The surface covered by the binder lay mainly along a helix near the target's amino terminus, where aliphatic side chains were interspersed with amides and charged groups, and extended to a loop from much later in the chain. The target was the UPF0102 protein SAMN05216474_2632 from Flavobacteriia, and the binder was a helical miniprotein of 71 residues. All structures were modelled, and every verdict on binding was a prediction drawn from them rather than a measurement.

Target sequence: MNQILGKLGENLAVQYLLDKGYTIVDRNYRYGRNEVDIIVSDQNHIVFVEVKTRNNNNIGEPYQAVTRKKQKQIIKVAHNYLVENNIETEARLDVISIVLNSKVKKIEHIEDAFHTV

Starting binder: QKKKKKKKKKKKKKQREQRKEVIREILEELKELILELFKSIEDNPGSSPEAREELDDLIDIFRDIAAELLQ

Predicted structure:
């Protein structure tokens, strides 16, 4: 169930991003042992997106921040992607949090959620 | 200018097809969750009202998203 929930969350995030007008550049991009869930672009940014998904069985669980360790891992992956692809477009690091605990699925998109050094 | 407009139209059509494919994947994943939860409730006749509410919520989400394929 958790593995299915994770896939569902990622696909819901992709749908959300497509509906917002982003172009999907890559998914599940890996550098070393680290992975970024979704890479998208608009005309001004290349955006690295981490997806957090939960269901209504997690009553009382607070907003699930991306840990400092995970933030550093995502930053390393993003840097490698920019270098490997010679990208000079401004980079942004986003989080999409998805909750499936009501009749209306809740998607919270946190733009520029953390910054590179 | 006509070449730029034609390129935009082709890109928009490709994005629309990509969106539909993502929706189909979402529906398949929701179906699997619904079936797992339904089986869990059947296997435990004393299941809580919370489990039945979650099932109803997932079915509602499935229906709403399935309607998007008809657009």
């Amino acid at each position: 169930m958790n593995q299915i929930l994770g896939k569902l969350g990622e696909n819901l995030a992709v749908q959300y991003l497509l509906d917002k007008g982003y172009t999907i550049v890559d998914r599940n991009y890996r550098y070393g042992r680290n992975e970024v869930d979704i890479i998208v672009s608009d005309q001004n940014h290349i955006v690295f997106v981490e997806v957090k998904t939960r269901n209504n069985n997690n009553i009382g669980e607070p907003y699930q921040a991306v840990t400092r360790k995970k933030q550093k891992q995502i930053i390393k992956v993003a840097h490698n992607y920019l270098v490997e692809n010679n990208i000079e477009t401004e980079a942004r690091l986003d989080v999409i949090s998805i909750v499936l605990n009501s009749k209306v699925k809740k998607i919270e998109h946190i733009e520029d959620a953390f910054h590179t050094v | 200018q006509k070449k730029k407009k034609k390129k935009k139209k082709k890109k928009k059509k490709k994005q629309r097809e990509q969106r539909k494919e993502v929706i189909r994947e979402i529906l398949e994943e929701l179906k699997e969750l619904i079936l797992e939860l339904f089986k869990s409730i059947e296997d435990n006749p004393g299941s809580s009202p919370e489990a039945r509410e979650e099932l109803d919520d997932l079915i509602d989400i499935f229906r709403d998203i399935a309607a998007e394929l008809l657009q």

On the binder's first helix, Val22, Ile26, Leu30 and Leu33 formed a nonpolar ridge against the target helix. Binder Glu25 and Glu29 hydrogen-bonded to target Asn11, while binder Arg19 paired with target Asp19. From the second helix, Asp57 touched target Ser102 and Glu68 hydrogen-bonded to target Gln15. This binder was the first baseline, the best design so far against which each new one was judged.

Histidine in place of binder Glu25, lysine in place of Glu29 and isoleucine in place of Leu30 together appeared highly unfavorable to predicted binding. The original residues had supplied hydrogen bonds to target Asn11 and packing against target Lys7 and Leu8. The variant could not be placed reliably, and no single mutation could be blamed.

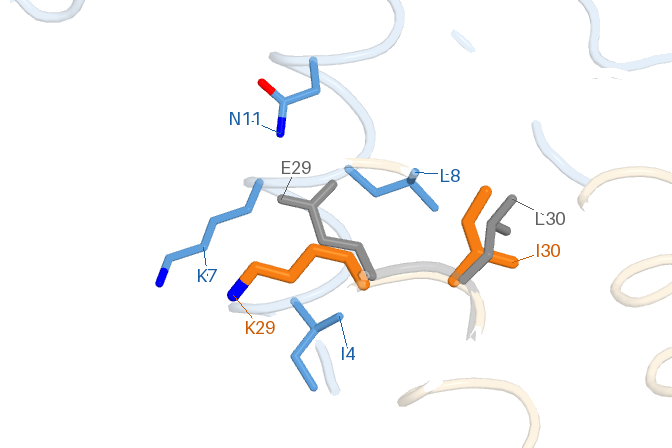
Lysine in place of binder Glu29 and isoleucine in place of Leu30, overlaid on the earlier pose, with old side chains gray, new ones orange, and target Ile4, Lys7, Leu8 and Asn11 blue. These views use one predicted model apiece and draw its polar contacts as dashes; the text counts only contacts that most of the models share.

A design with only valine in place of binder Glu29 was predicted to fall far short of the baseline. The glutamate had lain along target Lys7 and Leu8 while reaching Asn11. No dependable pose emerged for valine, whose short, β-branched side chain may have lacked reach or suited the helix poorly.

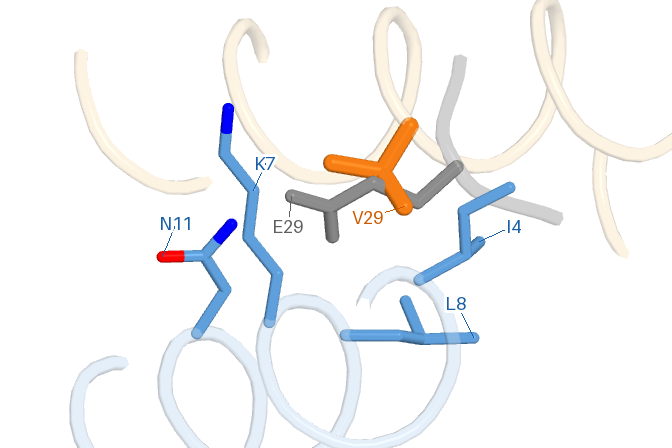
Valine in place of binder Glu29, with target Ile4, Lys7, Leu8 and Asn11.

With methionine in place of Val22, the binder was expected to bind much worse. Valine had nestled among target Asn11, Val14 and Gln15. The variant's position was uncertain, but a plausible reading was that this site had no room for a longer side chain.

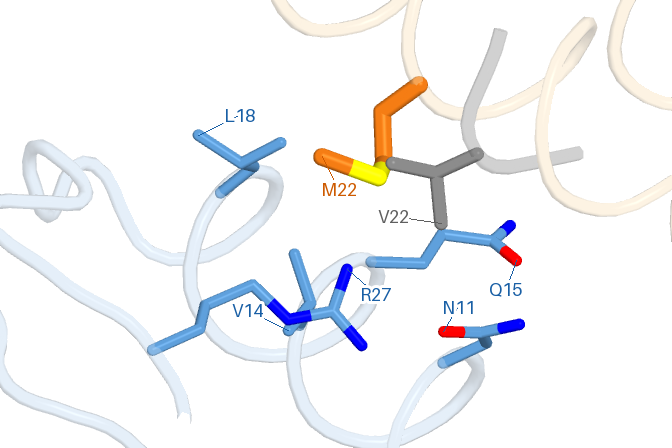
Methionine in place of binder Val22, with target Asn11, Val14, Gln15, Leu18 and Arg27.

Given aspartate in place of binder Glu29, predicted binding dropped. Aspartate retained the contacts with target Lys7, Leu8 and Asn11 and even added a salt bridge to Lys7, but binder Glu68 lost its hydrogen bond to target Gln15. Satisfying the shorter side chain may have shifted the binder at a cost elsewhere.

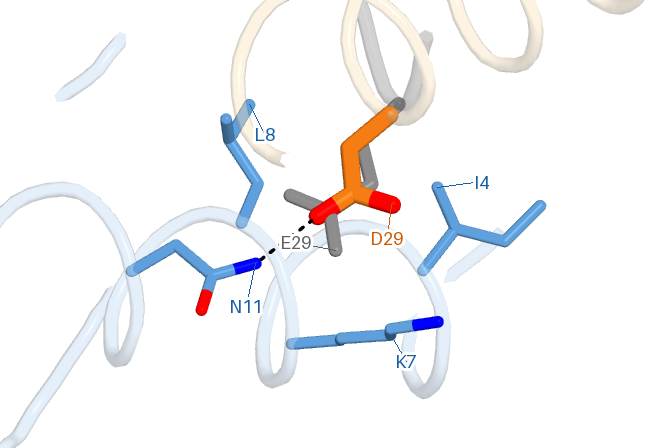
Aspartate in place of binder Glu29, with target Ile4, Lys7, Leu8 and Asn11.

With glycine in place of binder Arg19, isoleucine in place of Leu33 and phenylalanine in place of Glu54, the complex was predicted to form less readily. Isoleucine reached target Leu5 and Leu8 as well as Ile4, and phenylalanine settled against target Asn55. However, glycine surrendered the salt bridge to target Asp19, and binder Glu68 again lost its hydrogen bond. The losses probably outweighed the added packing, although the mutations were not separated.

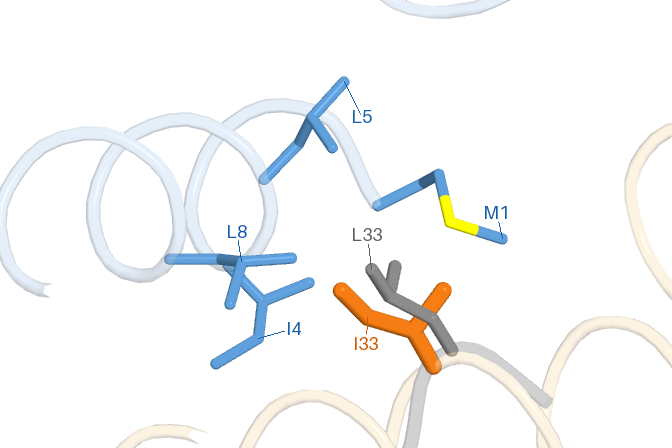
Isoleucine in place of binder Leu33, with target Met1, Ile4, Leu5 and Leu8.

Tryptophan in place of binder Gln18 disfavored binding in the model. Glutamine had rested against target Leu18, whereas the indole found no lasting partner, and binder Arg19 took up contact with that leucine. A larger hydrophobic surface apparently offered little when it could not be seated.

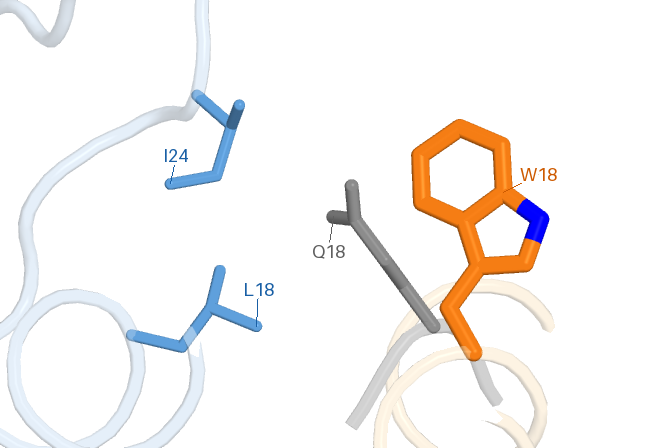
Tryptophan in place of binder Gln18, with target Leu18 and Ile24.

Histidine in place of binder Arg19 appeared unfavorable to predicted binding. The packing and salt bridge with target Asp19 gave way to a hydrogen bond. Histidine, shorter and mostly uncharged at neutral pH, was presumably a poorer partner for the carboxylate.

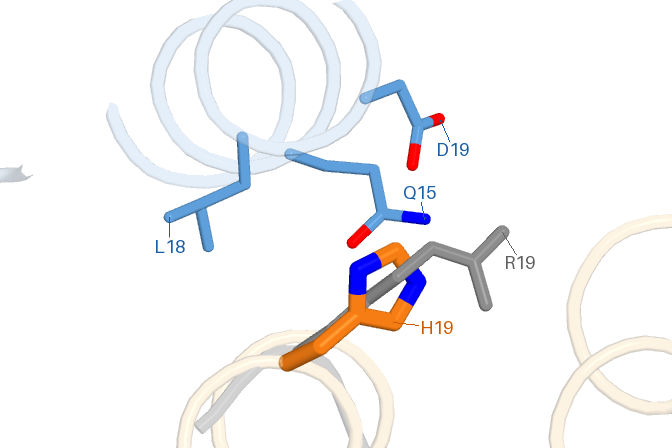
Histidine in place of binder Arg19, with target Gln15, Leu18 and Asp19.

The design with asparagine in place of binder Gln18 was computed to underperform the baseline. One methylene shorter, the amide only grazed target Leu18 and Ile24, although binder Gln15 gained a hydrogen bond to the backbone of target Tyr22. Together with the tryptophan result, this suggested that position 18 needed both reach and a slender shape.

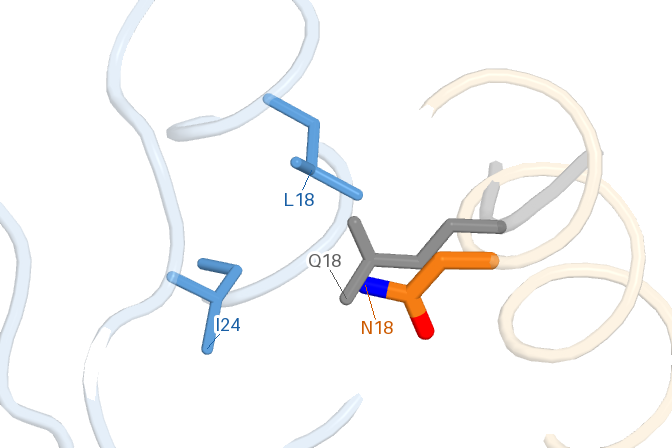
Asparagine in place of binder Gln18, with target Leu18 and Ile24.

With tyrosine in place of Leu58, on its second helix, the binder was expected to bind better. Leucine had made no persistent contact, but the ring reached target Leu100, as did binder Ile61. Binder Leu33 and Leu37 also met target Met1, suggesting that both helices had become more fully engaged. This design became the baseline.

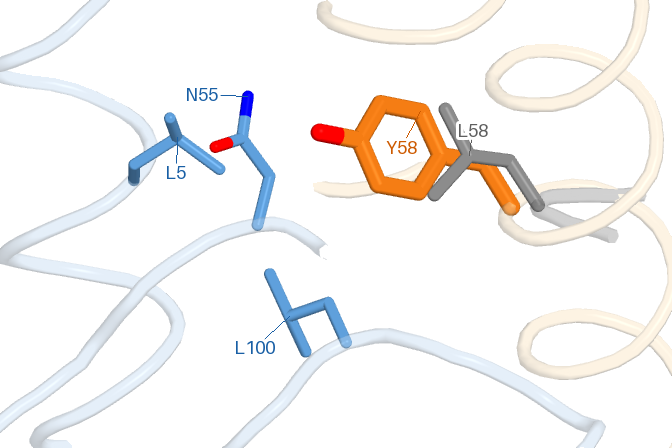
Tyrosine in place of binder Leu58, with target Leu5, Asn55 and Leu100.

Given arginine in place of binder Gln15, predicted binding stayed about level. Glutamine had merely brushed target Thr23, while arginine stretched across Leu18, Gly21, Tyr22 and Thr23. Binder Ile61 lost contact with target Leu100, perhaps offsetting the gain, and the baseline was unchanged.

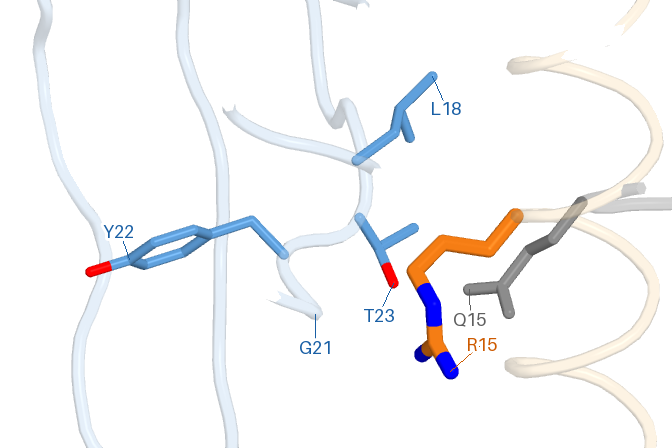
Arginine in place of binder Gln15, with target Leu18, Gly21, Tyr22 and Thr23.

With tyrosine in place of binder Ile61, the complex was predicted to form more readily. The position exchanged target Leu100 for Lys105, whose long, cationic side chain offered a suitable partner for an aromatic ring. Farther away, binder Lys14 met target Thr23, and binder Gln15 hydrogen-bonded to the backbone of target Gly21 and Tyr22. Some contacts with target Leu8, Leu12 and Asn55 were lost in this apparent resettling. The new baseline carried both tyrosines.

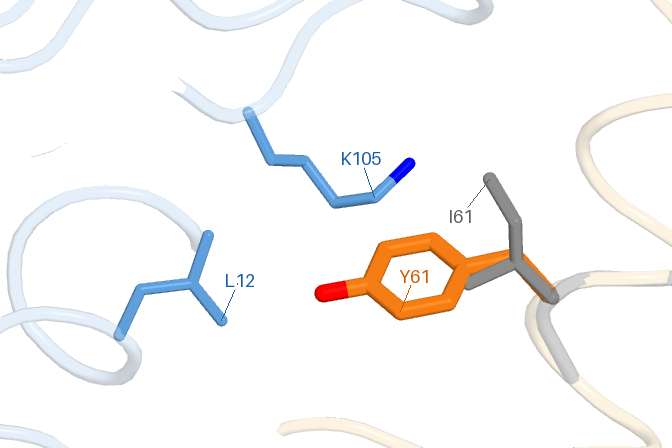
Tyrosine in place of binder Ile61, with the old binder overlaid on the new pose beside target Leu12 and Lys105.

Arginine in place of binder Glu68 had a roughly neutral influence on modelled binding. The glutamate by now only skimmed target Gln15, and arginine formed a salt bridge with target Asp19. An exposed ion pair may scarcely have repaid the cost of shedding water. The mutation was not kept.

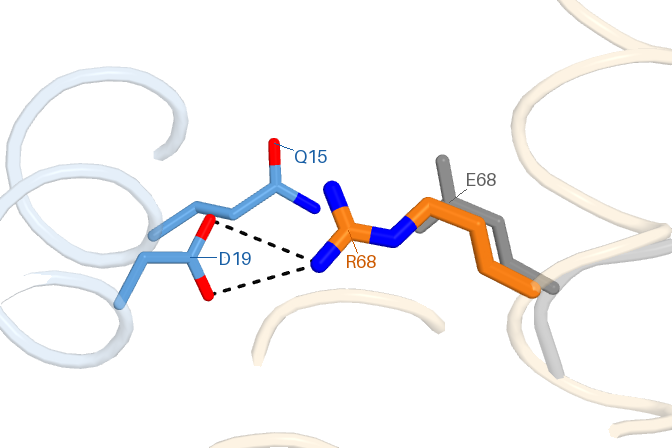
Arginine in place of binder Glu68, with target Gln15 and Asp19.

Leucine in place of binder Tyr58, a reversion, appeared unfavorable to predicted binding. In this baseline the tyrosine lay against target Asn101 and Ser102 and hydrogen-bonded to the latter's backbone. Leucine kept only the packing with Ser102, and binder Leu33 and Leu37 parted from target Leu5 and Met1, respectively. Tyrosine's reach and hydrogen bonding both seemed useful at this loop.

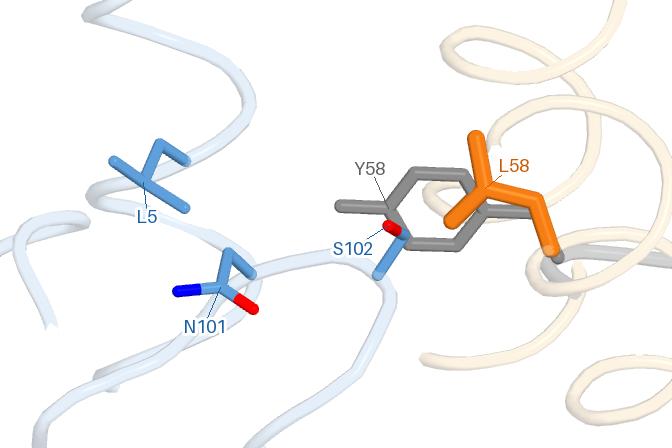
Leucine in place of binder Tyr58, with target Leu5, Asn101 and Ser102.

The design with leucine in place of binder Glu29 roughly matched the baseline in predicted binding. Leucine preserved the packing with target Lys7 and Leu8 and added Ile4, while binder Leu30 regained target Leu8. Against this, binder positions 25 and 29 no longer hydrogen-bonded to target Asn11, and binder Leu33 left target Leu5. Nonpolar contact apparently could replace the polar bonds, given a better helix former than valine or aspartate, although those had been tried on an earlier baseline. The existing baseline stood.

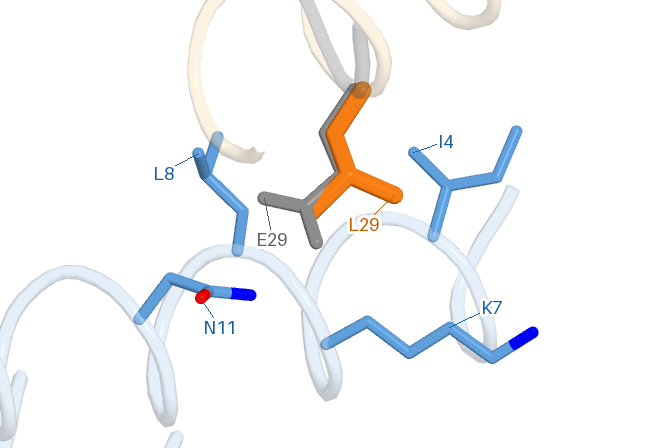
Leucine in place of binder Glu29, with target Ile4, Lys7, Leu8 and Asn11.

With leucine in place of Glu54, the binder was expected to bind far worse. Glutamate had leaned on target Ser102, which leucine hardly reached. One turn away, binder Tyr58 lost its contact with target Asn101 and its bond to the Ser102 backbone, suggesting that the glutamate had helped seat the tyrosine against the loop.

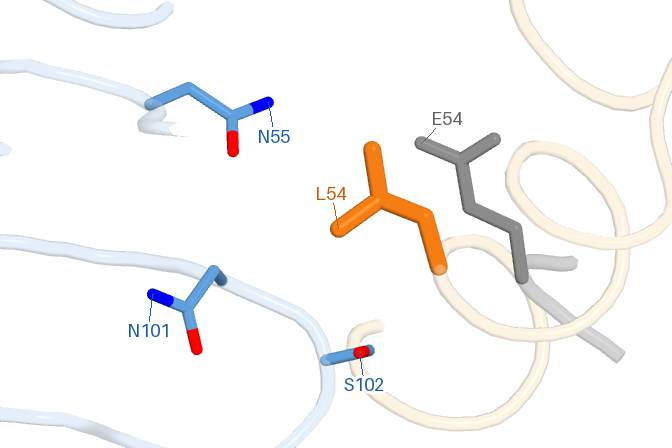
Leucine in place of binder Glu54, with target Asn55, Asn101 and Ser102.

Given arginine in place of binder Leu33, predicted binding fell. Leucine had covered target Met1, Ile4 and Leu5, whereas arginine made only glancing contact with Met1. Binder Leu37 also lost target Met1, and binder Tyr58 lost target Asn101. A charged group was probably ill suited to this hydrophobic patch.

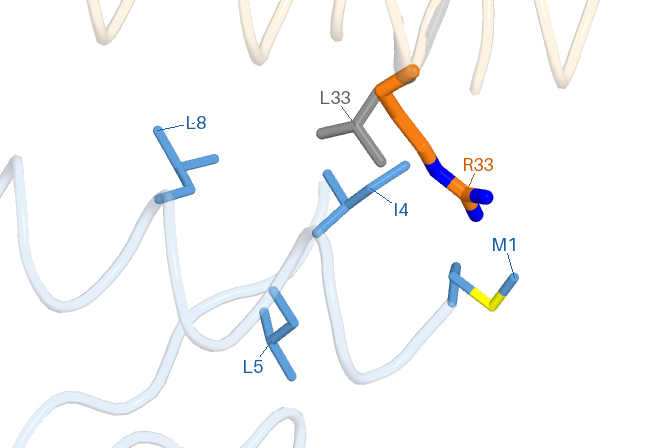
Arginine in place of binder Leu33, with target Met1, Ile4, Leu5 and Leu8.

With arginine in place of binder Gln15, leucine in place of Ile23 and leucine in place of Glu29, the complex was predicted to form more readily. Arginine traded hydrogen bonds for packing across target Leu18, Gly21, Tyr22 and Thr23. Binder Leu29 again gained target Ile4 at the expense of bonding to Asn11, while position 23 remained only marginally in touch with target Gln15. Arg15 and Leu29 had each been about neutral alone, and Leu23 was never isolated, so the contacts did not identify the source of the gain. All three were carried forward.

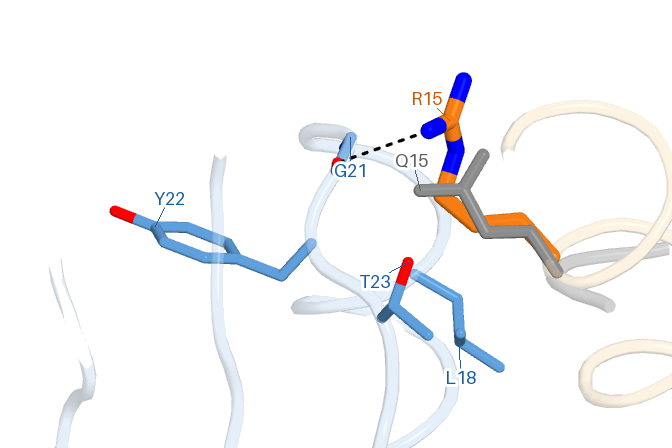
Arginine in place of binder Gln15, with target Leu18, Gly21, Tyr22 and Thr23.

Lysine in place of binder Glu21 had essentially no influence on predicted binding. Neither side chain made sustained contact with the target, which probably explained why the charge reversal was tolerated. It was not retained.

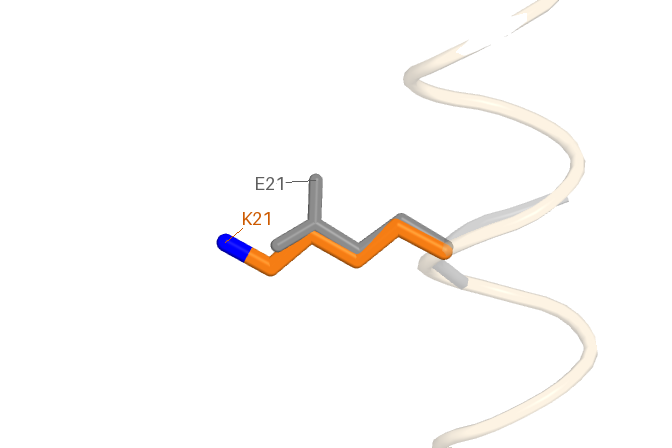
Lysine in place of binder Glu21, with no target residue near enough to be drawn.

The best design therefore carried Arg15, Leu23, Leu29, Tyr58 and Tyr61. Its interface was modelled with confidence, and it was predicted to bind far better than the starting binder.

Final binder: QKKKKKKKKKKKKKRREQRKEVLREILELLKELILELFKSIEDNPGSSPEAREELDDYIDYFRDIAAELLQ

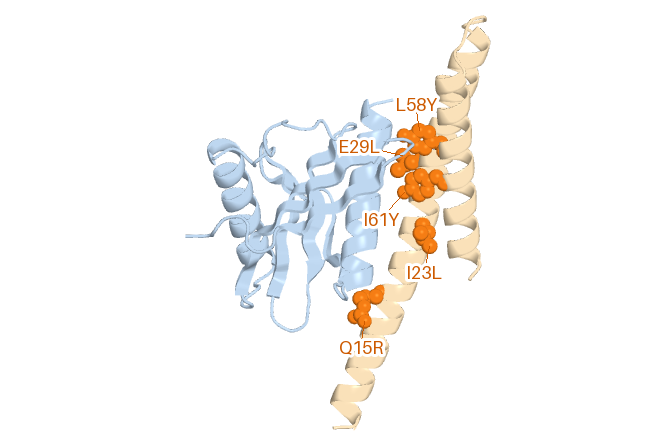
The final complex, with the target pale blue, the binder pale orange and side chains that differed from the start as orange spheres.

The predictions favored a binder that engaged both the target helix and the distant loop. On the binder's first helix, this meant compact Val22 and aliphatic residues at 26, 33 and 37, with leucine or glutamate at 29. Slender Gln18 suited target Leu18 and Ile24, cationic Arg19 suited target Asp19, and Arg15, in combination, covered the turn leading to target Thr23. On the second helix, the predictions favored tyrosines at 58 and 61, facing target Asn101, Ser102 and Lys105. Binder Glu54 supported this patch, while Glu53 and Asp57, never varied, paired with target Lys103. The predictions argued against a longer side chain at binder position 22, shortening or bulk at 18, loss of charge at 19, valine or aspartate at 29, arginine at 33, and leucine at 54 or 58.